Design review of a nanobody against an archaeal Roadblock/LAMTOR2 domain protein

The target was a Roadblock/LAMTOR2 domain-containing protein from Archaea. Its site was a largely helical surface formed by segments near both ends of the chain, mixing hydrophobic and charged side chains. All structures and binding outcomes here were computed, and none was measured.

Target sequence: MTLVEMVRALRDATKAEAAAVINRDGAVVAADLPPSVSQETFSIMCAAILGAGMTASTELRHAAPHRVVLESEDATVLILEVGRRAMLVLVVPPERHSAELDAIVARFVQAAARELD

Starting nanobody: EVQLQASGGGFVQPGGSLRLSCAASGYSVGYVAVGWFRQAPGKEREFVSAILAFTDTDTYYADSVKGRFTISRDNSKNTVYLQMNSLRAEDTATYYCAPVRVRGGRVTPSDYGYWGQGTQVTVSS

Folding the sequences together gives this model.
Amino acid sequence: MTLVEMVRALRDATKAEAAAVINRDGAVVAADLPPSVSQETFSIMCAAILGAGMTASTELRHAAPHRVVLESEDATVLILEVGRRAMLVLVVPPERHSAELDAIVARFVQAAARELD
Amino acid sequence: EVQLQASGGGFVQPGGSLRLSCAASGYSVGYVAVGWFRQAPGKEREFVSAILAFTDTDTYYADSVKGRFTISRDNSKNTVYLQMNSLRAEDTATYYCAPVRVRGGRVTPSDYGYWGQGTQVTVSS
């Protein structure tokens, strides 16, 4: 349960609306999501988004993306690689996406990758 | 189960200082938010201070201790510290450290069932 506690701590530190670590197949490893969010639907859709980005980049003969960013008027969704087989999904208000948040996220990704390996 | 152990209490005169330690075992103290709480005899346990995970600068303090107490974390010693300055008689209590959640500016314990033994701080002439 250490990774679940780390995900909760990340959500608190970033003031995120949602945080999850999921495998590339869409299976949830650890999550802290609002009750209104279907965990299964959300995780499968985020994995599909990363997969589509990888496919699109490959069609352009470029390397797979290390992250995908969705920007809307009221939210920024970050989908980042964690280790070799997982990803972090983090949802924050757009104004919270800053260099300070990126630093917190980088520390988490490094720690989480170690827990998964 | 998170294992945090508070230590460093003692007897001190009003105006004096003490530094409490909250040592973590079995995991990195940098990966969880840690809070200090205190309980005087016959009173409810109250929040004192907290430091968030994955950062060294996001800290919280109860109004009664702000400006006098400083929370910090040393990852190399896997320990969270509470530096208590300008101590007053009303600071007399058993101090506990525990993992916390922080939502909407509210700090709550993550595990209400485990508090450990705590460390006694007594401020008296």

Residues are numbered sequentially along each chain, without an antibody numbering scheme. Each candidate was made from the working design, the best up to that point, and compared with it. All substitutions were in the binder.

Candidate 1 had valine in place of Leu52, serine in place of both Thr55 and Asp56, and glutamine in place of Val100. In CDR2, Leu52 had rested on target Ala13, while Thr55 and Asp56 grazed target Arg107; Val100 in CDR3 brushed target Asp12. Together, the substitutions worsened predicted binding greatly. No reliable pose emerged. Shortening Leu52 may have cost hydrophobic packing, but the effects could not be separated.

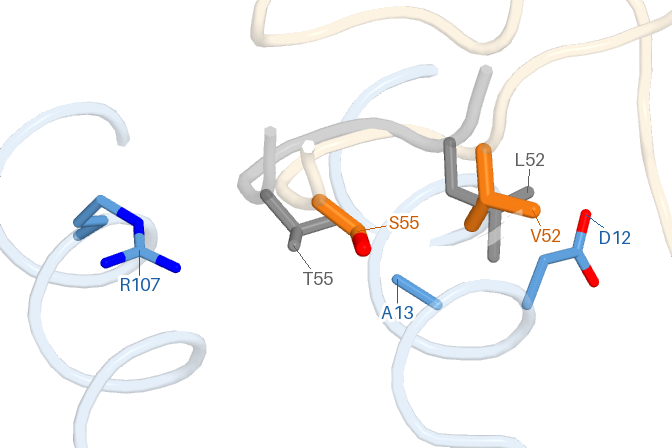
Valine in place of Leu52 and serine in place of Thr55 near target Asp12, Ala13 and Arg107, with old side chains gray, new ones orange and target residues blue. The close-ups each come from a single predicted structure, whose polar contacts are dashed; the text counts only contacts that most of the models share.

Candidate 2 had serine in place of Ala33, a CDR1 residue lightly touching target Ala9. The predicted consequence was stronger binding, and this became the working design. Serine kept the same light contact, which did not explain the gain; its small hydroxyl may have steadied the loop.

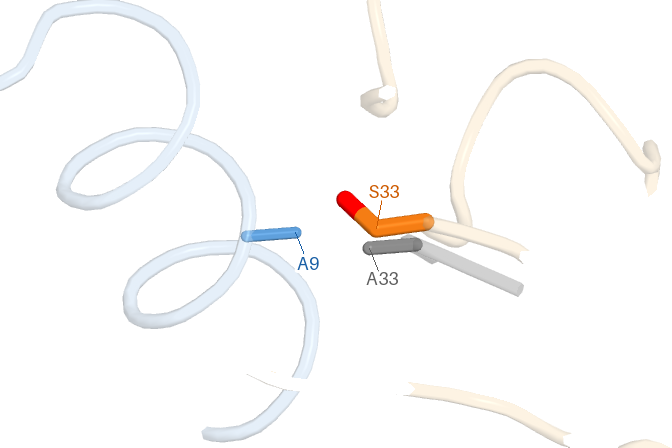
Serine in place of Ala33, with target Ala9.

Candidate 3 had isoleucine in place of Leu52, which lay against target Ala13. The modelled outcome was a much less stable complex. Isoleucine still packed there, so no lost contact accounted for the drop. Like the valine tried earlier, it branches next to the backbone, a shape that may have suited this position poorly.

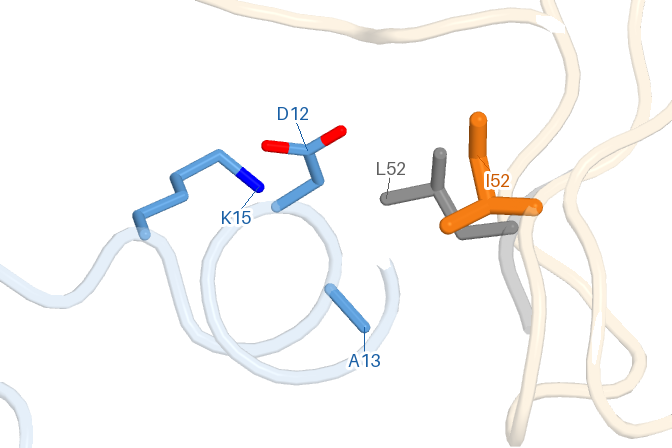
Isoleucine in place of Leu52, with target Asp12, Ala13 and Lys15.

Candidate 4 had tryptophan in place of Phe54 and isoleucine in place of Val102. Phe54 in CDR2 had packed against target Ala9, Leu10, Arg107 and Phe108, with a backbone hydrogen bond to Arg107. Val102 in CDR3 had made a backbone hydrogen bond to target Asp12. Adding these substitutions was expected to make binding far weaker. The model found no dependable placement. Both side chains grew, and either could have crowded a close fit.

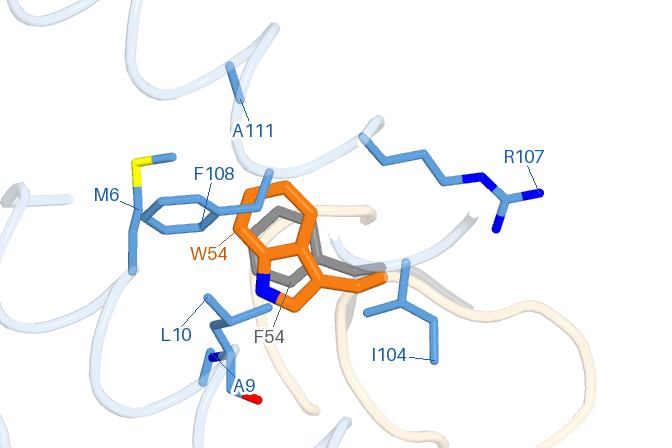
Tryptophan in place of Phe54, laid onto the earlier pose among target Met6, Ala9, Leu10, Arg107 and Phe108.

Candidate 5 had aspartate in place of Tyr27 and phenylalanine in place of Ala53. Tyr27 in CDR1 had packed on target Met1, and Ala53 in CDR2 had skimmed target Ala9 and Ala13. According to the prediction, this variant bound far worse than the working design. Its pose was uncertain. Losing a ring beside the methionine or forcing one against the helix could each have contributed.

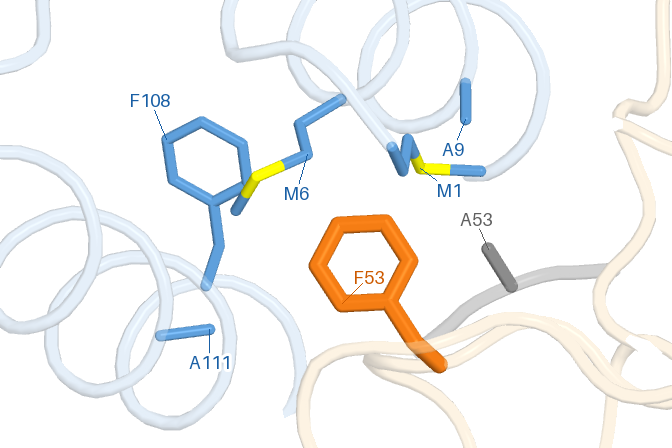
Phenylalanine in place of Ala53, with target Met6, Ala9 and Phe108.

Candidate 6 had tyrosine in place of Phe54 and lysine in place of Arg101. Phe54 had occupied the patch around target Leu10 and Phe108. Arg101 in CDR3 had formed salt bridges with target Asp12 and Asp32 and packed against target Arg8 despite their like charge. The pair worsened computed binding sharply. No convincing complex formed. Tyrosine would bring a hydroxyl into nonpolar surroundings, and lysine lacks arginine's broad hydrogen-bonding head, so either might have mattered.

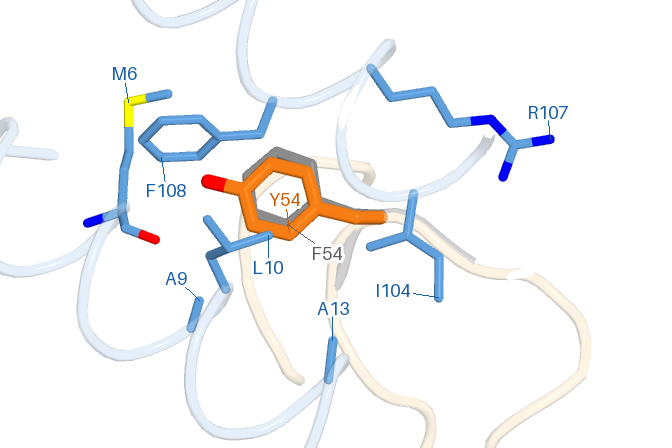
Tyrosine in place of Phe54, overlaid on the earlier pose with target Leu10, Ile104, Arg107 and Phe108.

Candidate 7 had methionine in place of Ala53, which just reached target Ala9 and Ala13. The consequence was greatly weakened predicted binding. The binder had no settled position. Together with the earlier phenylalanine, this suggested that alanine's light contact reflected a lack of room beside the helix.

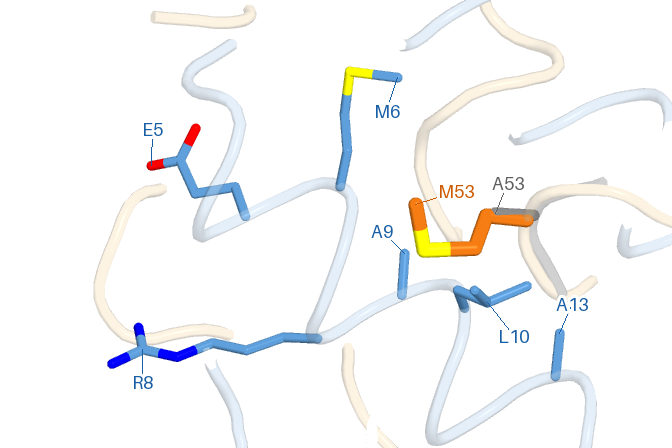
Methionine in place of Ala53, laid onto the earlier pose beside target Met6, Ala9, Leu10 and Ala13.

Candidate 8 had histidine in place of Ser33 and lysine in place of Phe54. Ser33 had grazed target Ala9, while Phe54 packed on that residue and target Leu10, Arg107 and Phe108. In the model, the complex was severely destabilized. No trustworthy pose remained. Lysine would put a positive charge in a hydrophobic patch beside an arginine, and histidine may also have been too bulky.

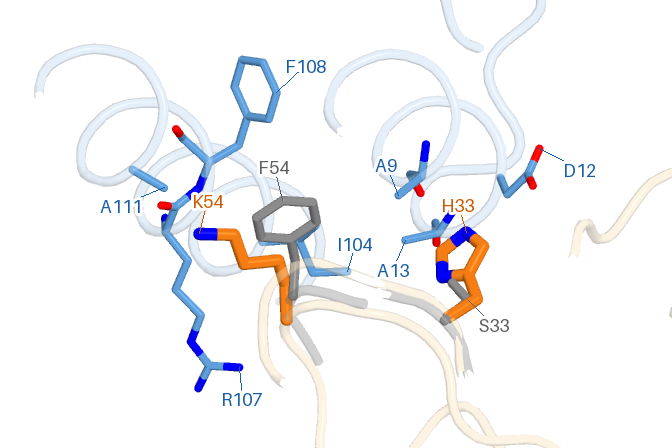
Lysine in place of Phe54 and histidine in place of Ser33, overlaid on the earlier pose with target Ala9, Arg107 and Phe108.

Candidate 9 had arginine in place of both Val102 and Tyr112 in CDR3. The Val102 backbone had bonded to target Asp12; Tyr112 had packed on target Glu5 and Arg8 and hydrogen-bonded to the latter. These additions were expected to make binding much weaker. The contacts could not be read reliably. Despite the nearby acids, extra positive charge may have been repelled by target Arg8.

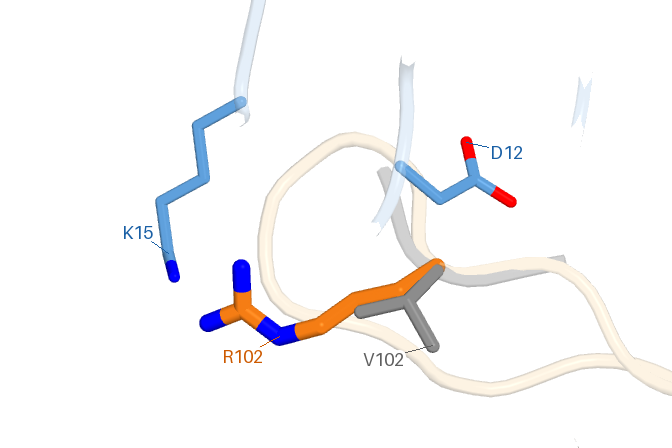
Arginine in place of Val102, with target Asp12 and Lys15.

Candidate 10 had leucine in place of Phe54, whose ring contacted target Ala9, Leu10, Arg107 and Phe108. The variant was predicted to bind far worse than the working design. It had no well-defined pose. This lone substitution showed that hydrophobicity was not enough. With the tryptophan, tyrosine and lysine candidates, it suggested a need for phenylalanine's particular size and flat, nonpolar shape.

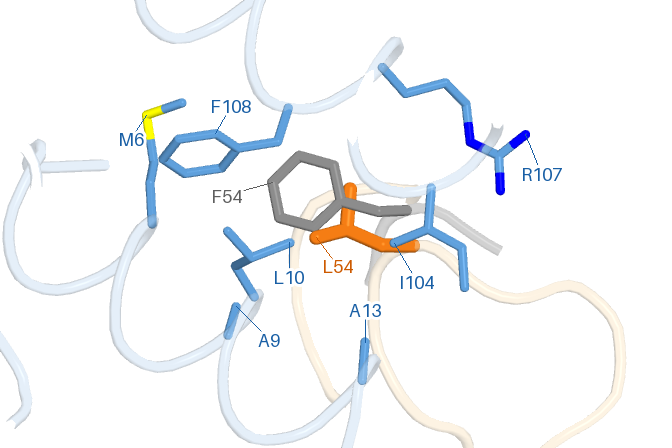
Leucine in place of Phe54, with target Ala9, Leu10, Arg107 and Phe108.

Candidate 11 had phenylalanine in place of Tyr31 and glycine in place of Thr55. In the working design, Tyr31 in CDR1 packed on target Met6 and Ala111 and hydrogen-bonded to target Arg114, while Thr55 lay on target Ile104. The combination worsened modelled binding. Phenylalanine kept only the Ala111 contact, glycine made no lasting contact, and binder Arg101 came near the like charge of target Arg11. Lost packing at either position, or the missing hydrogen bond, could have been responsible.

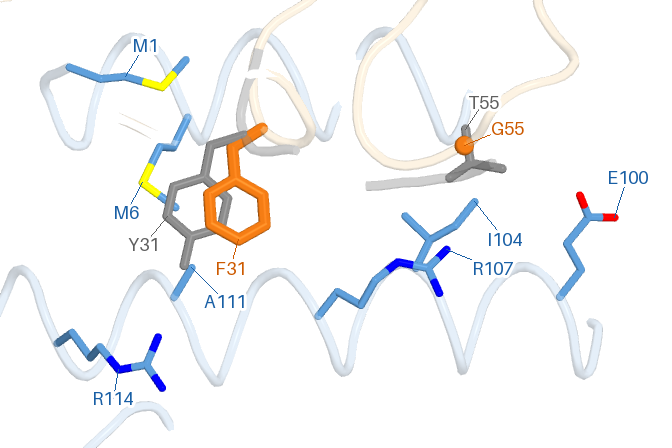
Phenylalanine in place of Tyr31 and glycine in place of Thr55, with target Met6, Ile104, Ala111 and Arg114.

Candidate 12 had proline in place of Val32, aspartate in place of Thr57, isoleucine in place of Val102 and serine in place of Asp111. Val32 had packed on target Met1, Thr57 had brushed target Glu100, and the Val102 backbone had bonded to target Asp12; binder Asp111 had no regular partner. The computed consequence was far weaker binding. The pose was unresolved. Proline may have distorted CDR1, or the new aspartate may have repelled the glutamate.

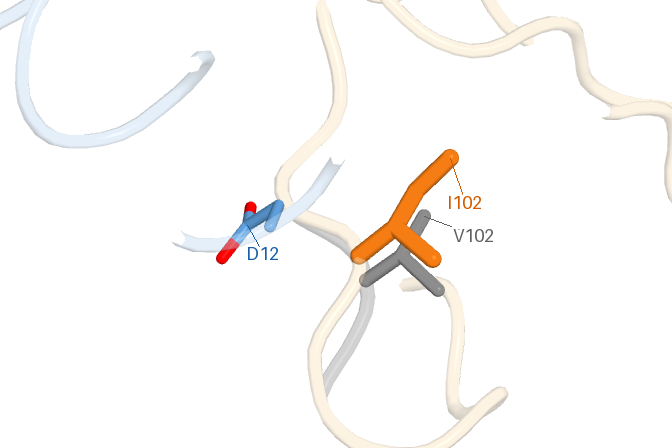
Isoleucine in place of Val102, laid onto the earlier pose next to target Asp12.

Candidate 13 had leucine in place of Phe54 and lysine in place of Tyr112. Phe54 had covered the patch around target Leu10 and Phe108, and Tyr112 had leaned on target Glu5 and Arg8. The predicted outcome was a greatly destabilized complex. No credible arrangement emerged. Leucine alone had already done this, so little could be learned about the lysine.

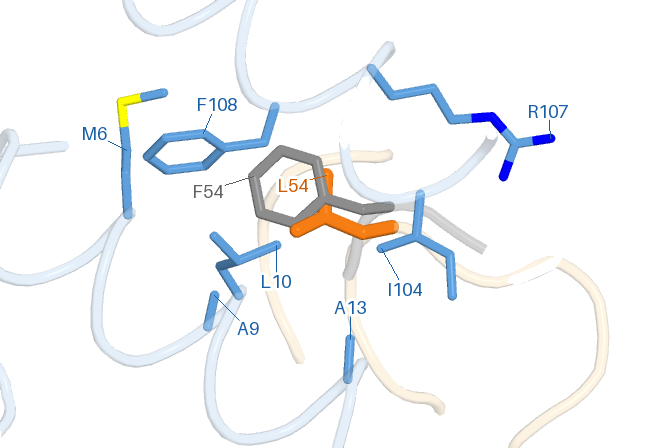
Leucine in place of Phe54, with target Met6, Leu10, Ile104 and Phe108.

Candidate 14 had glycine in place of Tyr27 and threonine in place of Val32, both CDR1 residues that packed on target Met1. Making these substitutions was expected to weaken binding. Threonine kept its packing, whereas glycine barely reached the methionine. The missing ring was a plausible cause, although threonine's polarity could also have counted.

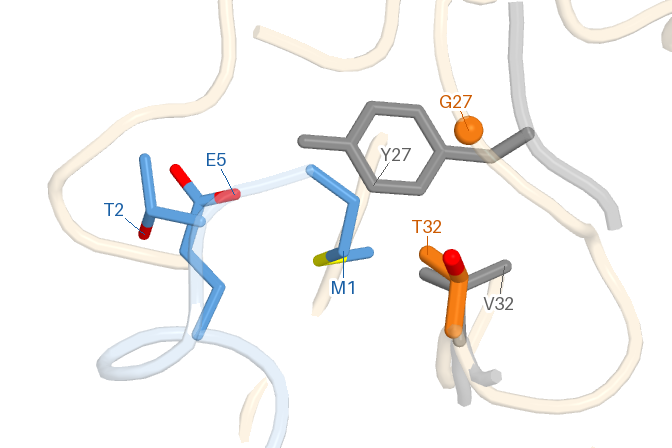
Glycine in place of Tyr27 and threonine in place of Val32, with target Met1, Thr2 and Glu5.

Candidate 15 had lysine in place of Val32, which sat against target Met1. According to the prediction, it bound much worse than the working design. It could not be placed with any certainty. A long, charged side chain probably suited this spot poorly; threonine, with valine's shape, had at least preserved the contact.

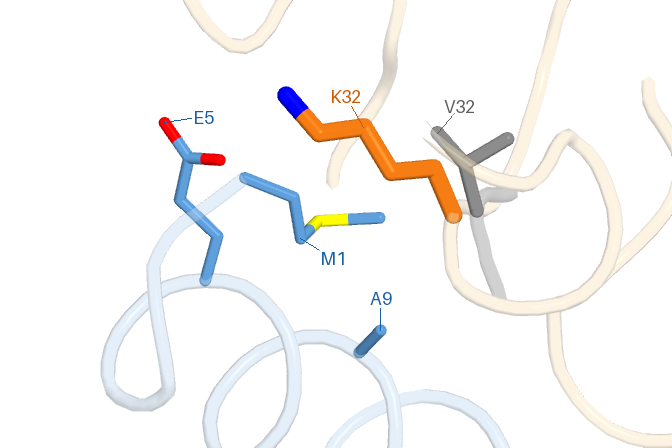
Lysine in place of Val32, with target Met1, Glu5 and Ala9.

Candidate 16 had isoleucine in place of Val29, aspartate in place of both Gly30 and Tyr31, and tyrosine in place of Arg103. Val29 and Gly30 in CDR1 had no steady partners. Tyr31 had contacted target Met6, Ala111 and Arg114, and Arg103 in CDR3 had lain near target Arg11. The set improved predicted binding and became the working design.

Binder Asp30 formed a salt bridge with target Arg107, Asp31 kept only the Met6 packing, and Ile29 and Tyr103 made no persistent contact. Binder Arg73, in the framework, now lay near target Arg107. The new salt bridge and relief of the repulsion at position 103 may have outweighed that pairing and the lost tyrosine contacts, though no substitution was tested alone.

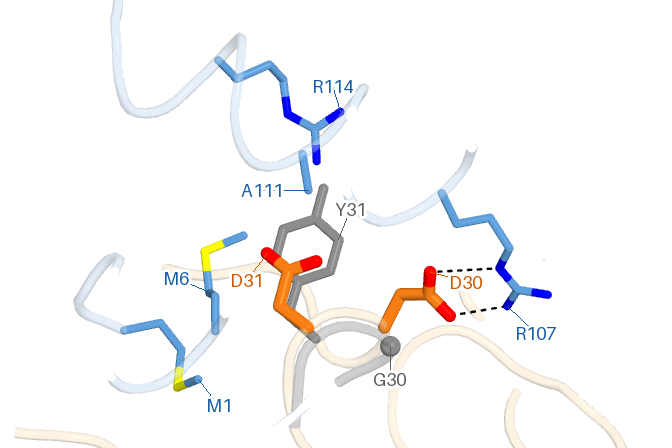
Aspartate in place of both Gly30 and Tyr31, with target Met6, Arg107, Ala111 and Arg114.

Candidate 17 had alanine in place of Asp58, isoleucine in place of both Val100 and Arg101, and lysine in place of Tyr112. Asp58 in CDR2 had paired with target Lys15, Val100 had grazed target Asp12, and Tyr112 had packed on target Glu5. Arg101 had bridged target Asp12 and Asp32 and lain against target Arg8. The modelled consequence was greatly weakened binding. Ile101 only brushed Asp12, and the other new residues lost steady contact. Added packing by binder Leu52 and Val102 on target Asp12, and Phe54 on target Met6, did not compensate. The lost Arg101 salt bridges were a likely contributor.

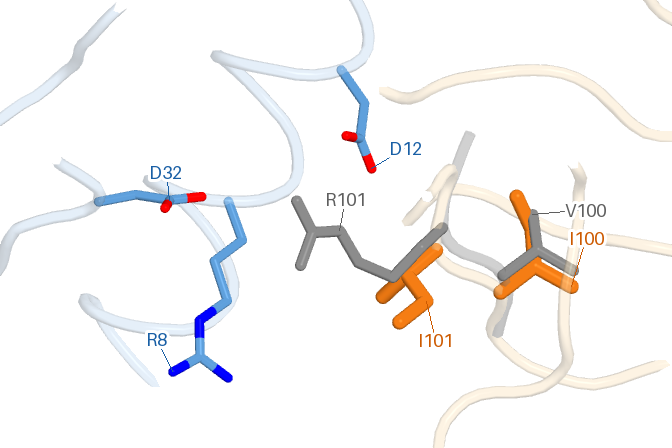
Isoleucine in place of both Arg101 and Val100, with target Arg8, Asp12 and Asp32.

Candidate 18 had valine in place of both Asp58 and Thr108. Asp58 had formed a salt bridge with target Lys15, while Thr108 in CDR3 had no steady contact. The predicted outcome was a more stable complex, and this became the working design. Val58 lightly touched target Ala13 and Glu100, and Val108 stayed clear of the target. Binder Leu52 gained packing on target Asp12, Phe54 on target Met6, and Thr57 hydrogen-bonded to target Glu100. Arg101 lost its packing on Asp12 but kept its salt bridges. Removing a negative charge near the glutamate may have let CDR2 settle closer, although the two valines were not tested separately.

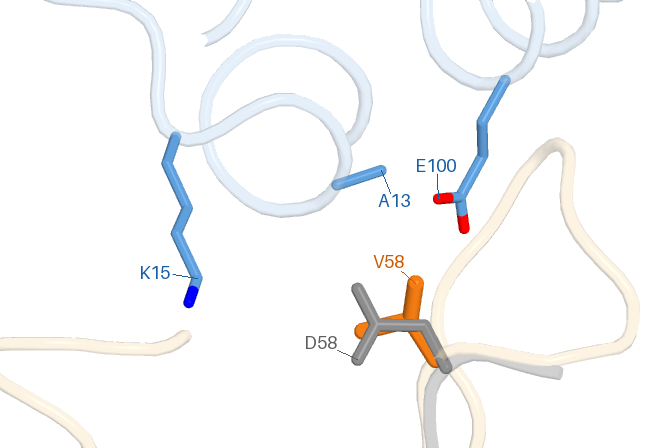
Valine in place of Asp58, with target Ala13, Lys15 and Glu100.

Candidate 18 was the best overall, with a well-defined modelled interface and predicted binding far better than at the start. It carried Ile29, Asp30, Asp31, Ser33, Val58, Tyr103 and Val108.

Final nanobody: EVQLQASGGGFVQPGGSLRLSCAASGYSIDDVSVGWFRQAPGKEREFVSAILAFTDTVTYYADSVKGRFTISRDNSKNTVYLQMNSLRAEDTATYYCAPVRVYGGRVVPSDYGYWGQGTQVTVSS

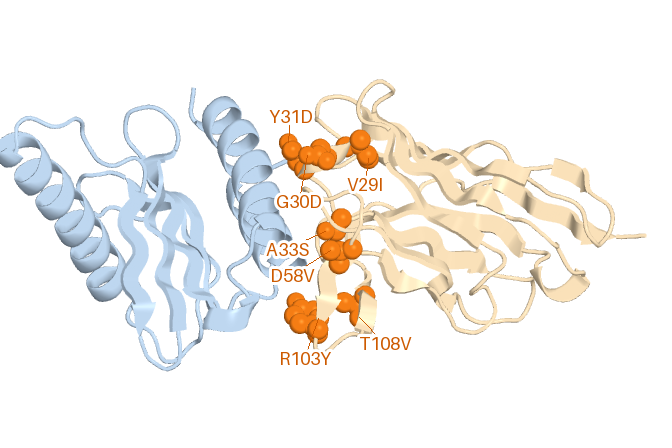
The whole final complex, with the target pale blue, the binder pale orange and side chains that differ from the start as orange spheres.

The predictions favored an interface centered on binder Phe54, packed among target Met6, Ala9, Leu10, Ile104, Arg107 and Phe108. Around it they favored leucine at binder position 52, small residues at 33 and 53, and valine at 32 against target Met1. With less direct evidence, they supported keeping binder Tyr27 and Tyr112 on that methionine, Thr55 on target Ile104 and Val102 on target Asp12.

The favored polar contacts paired binder Arg101 with target Asp12 and Asp32, binder Asp30 and Asp56 with target Arg107, and binder Thr57 with target Glu100. The salt bridge to target Lys15 and the hydrogen bond to target Arg114 appeared dispensable. The predictions argued most clearly against leucine at binder position 54, isoleucine at 52, bulk at 53 and lysine at 32, and every candidate that replaced Phe54 or Arg101 or introduced a lysine or arginine fared much worse.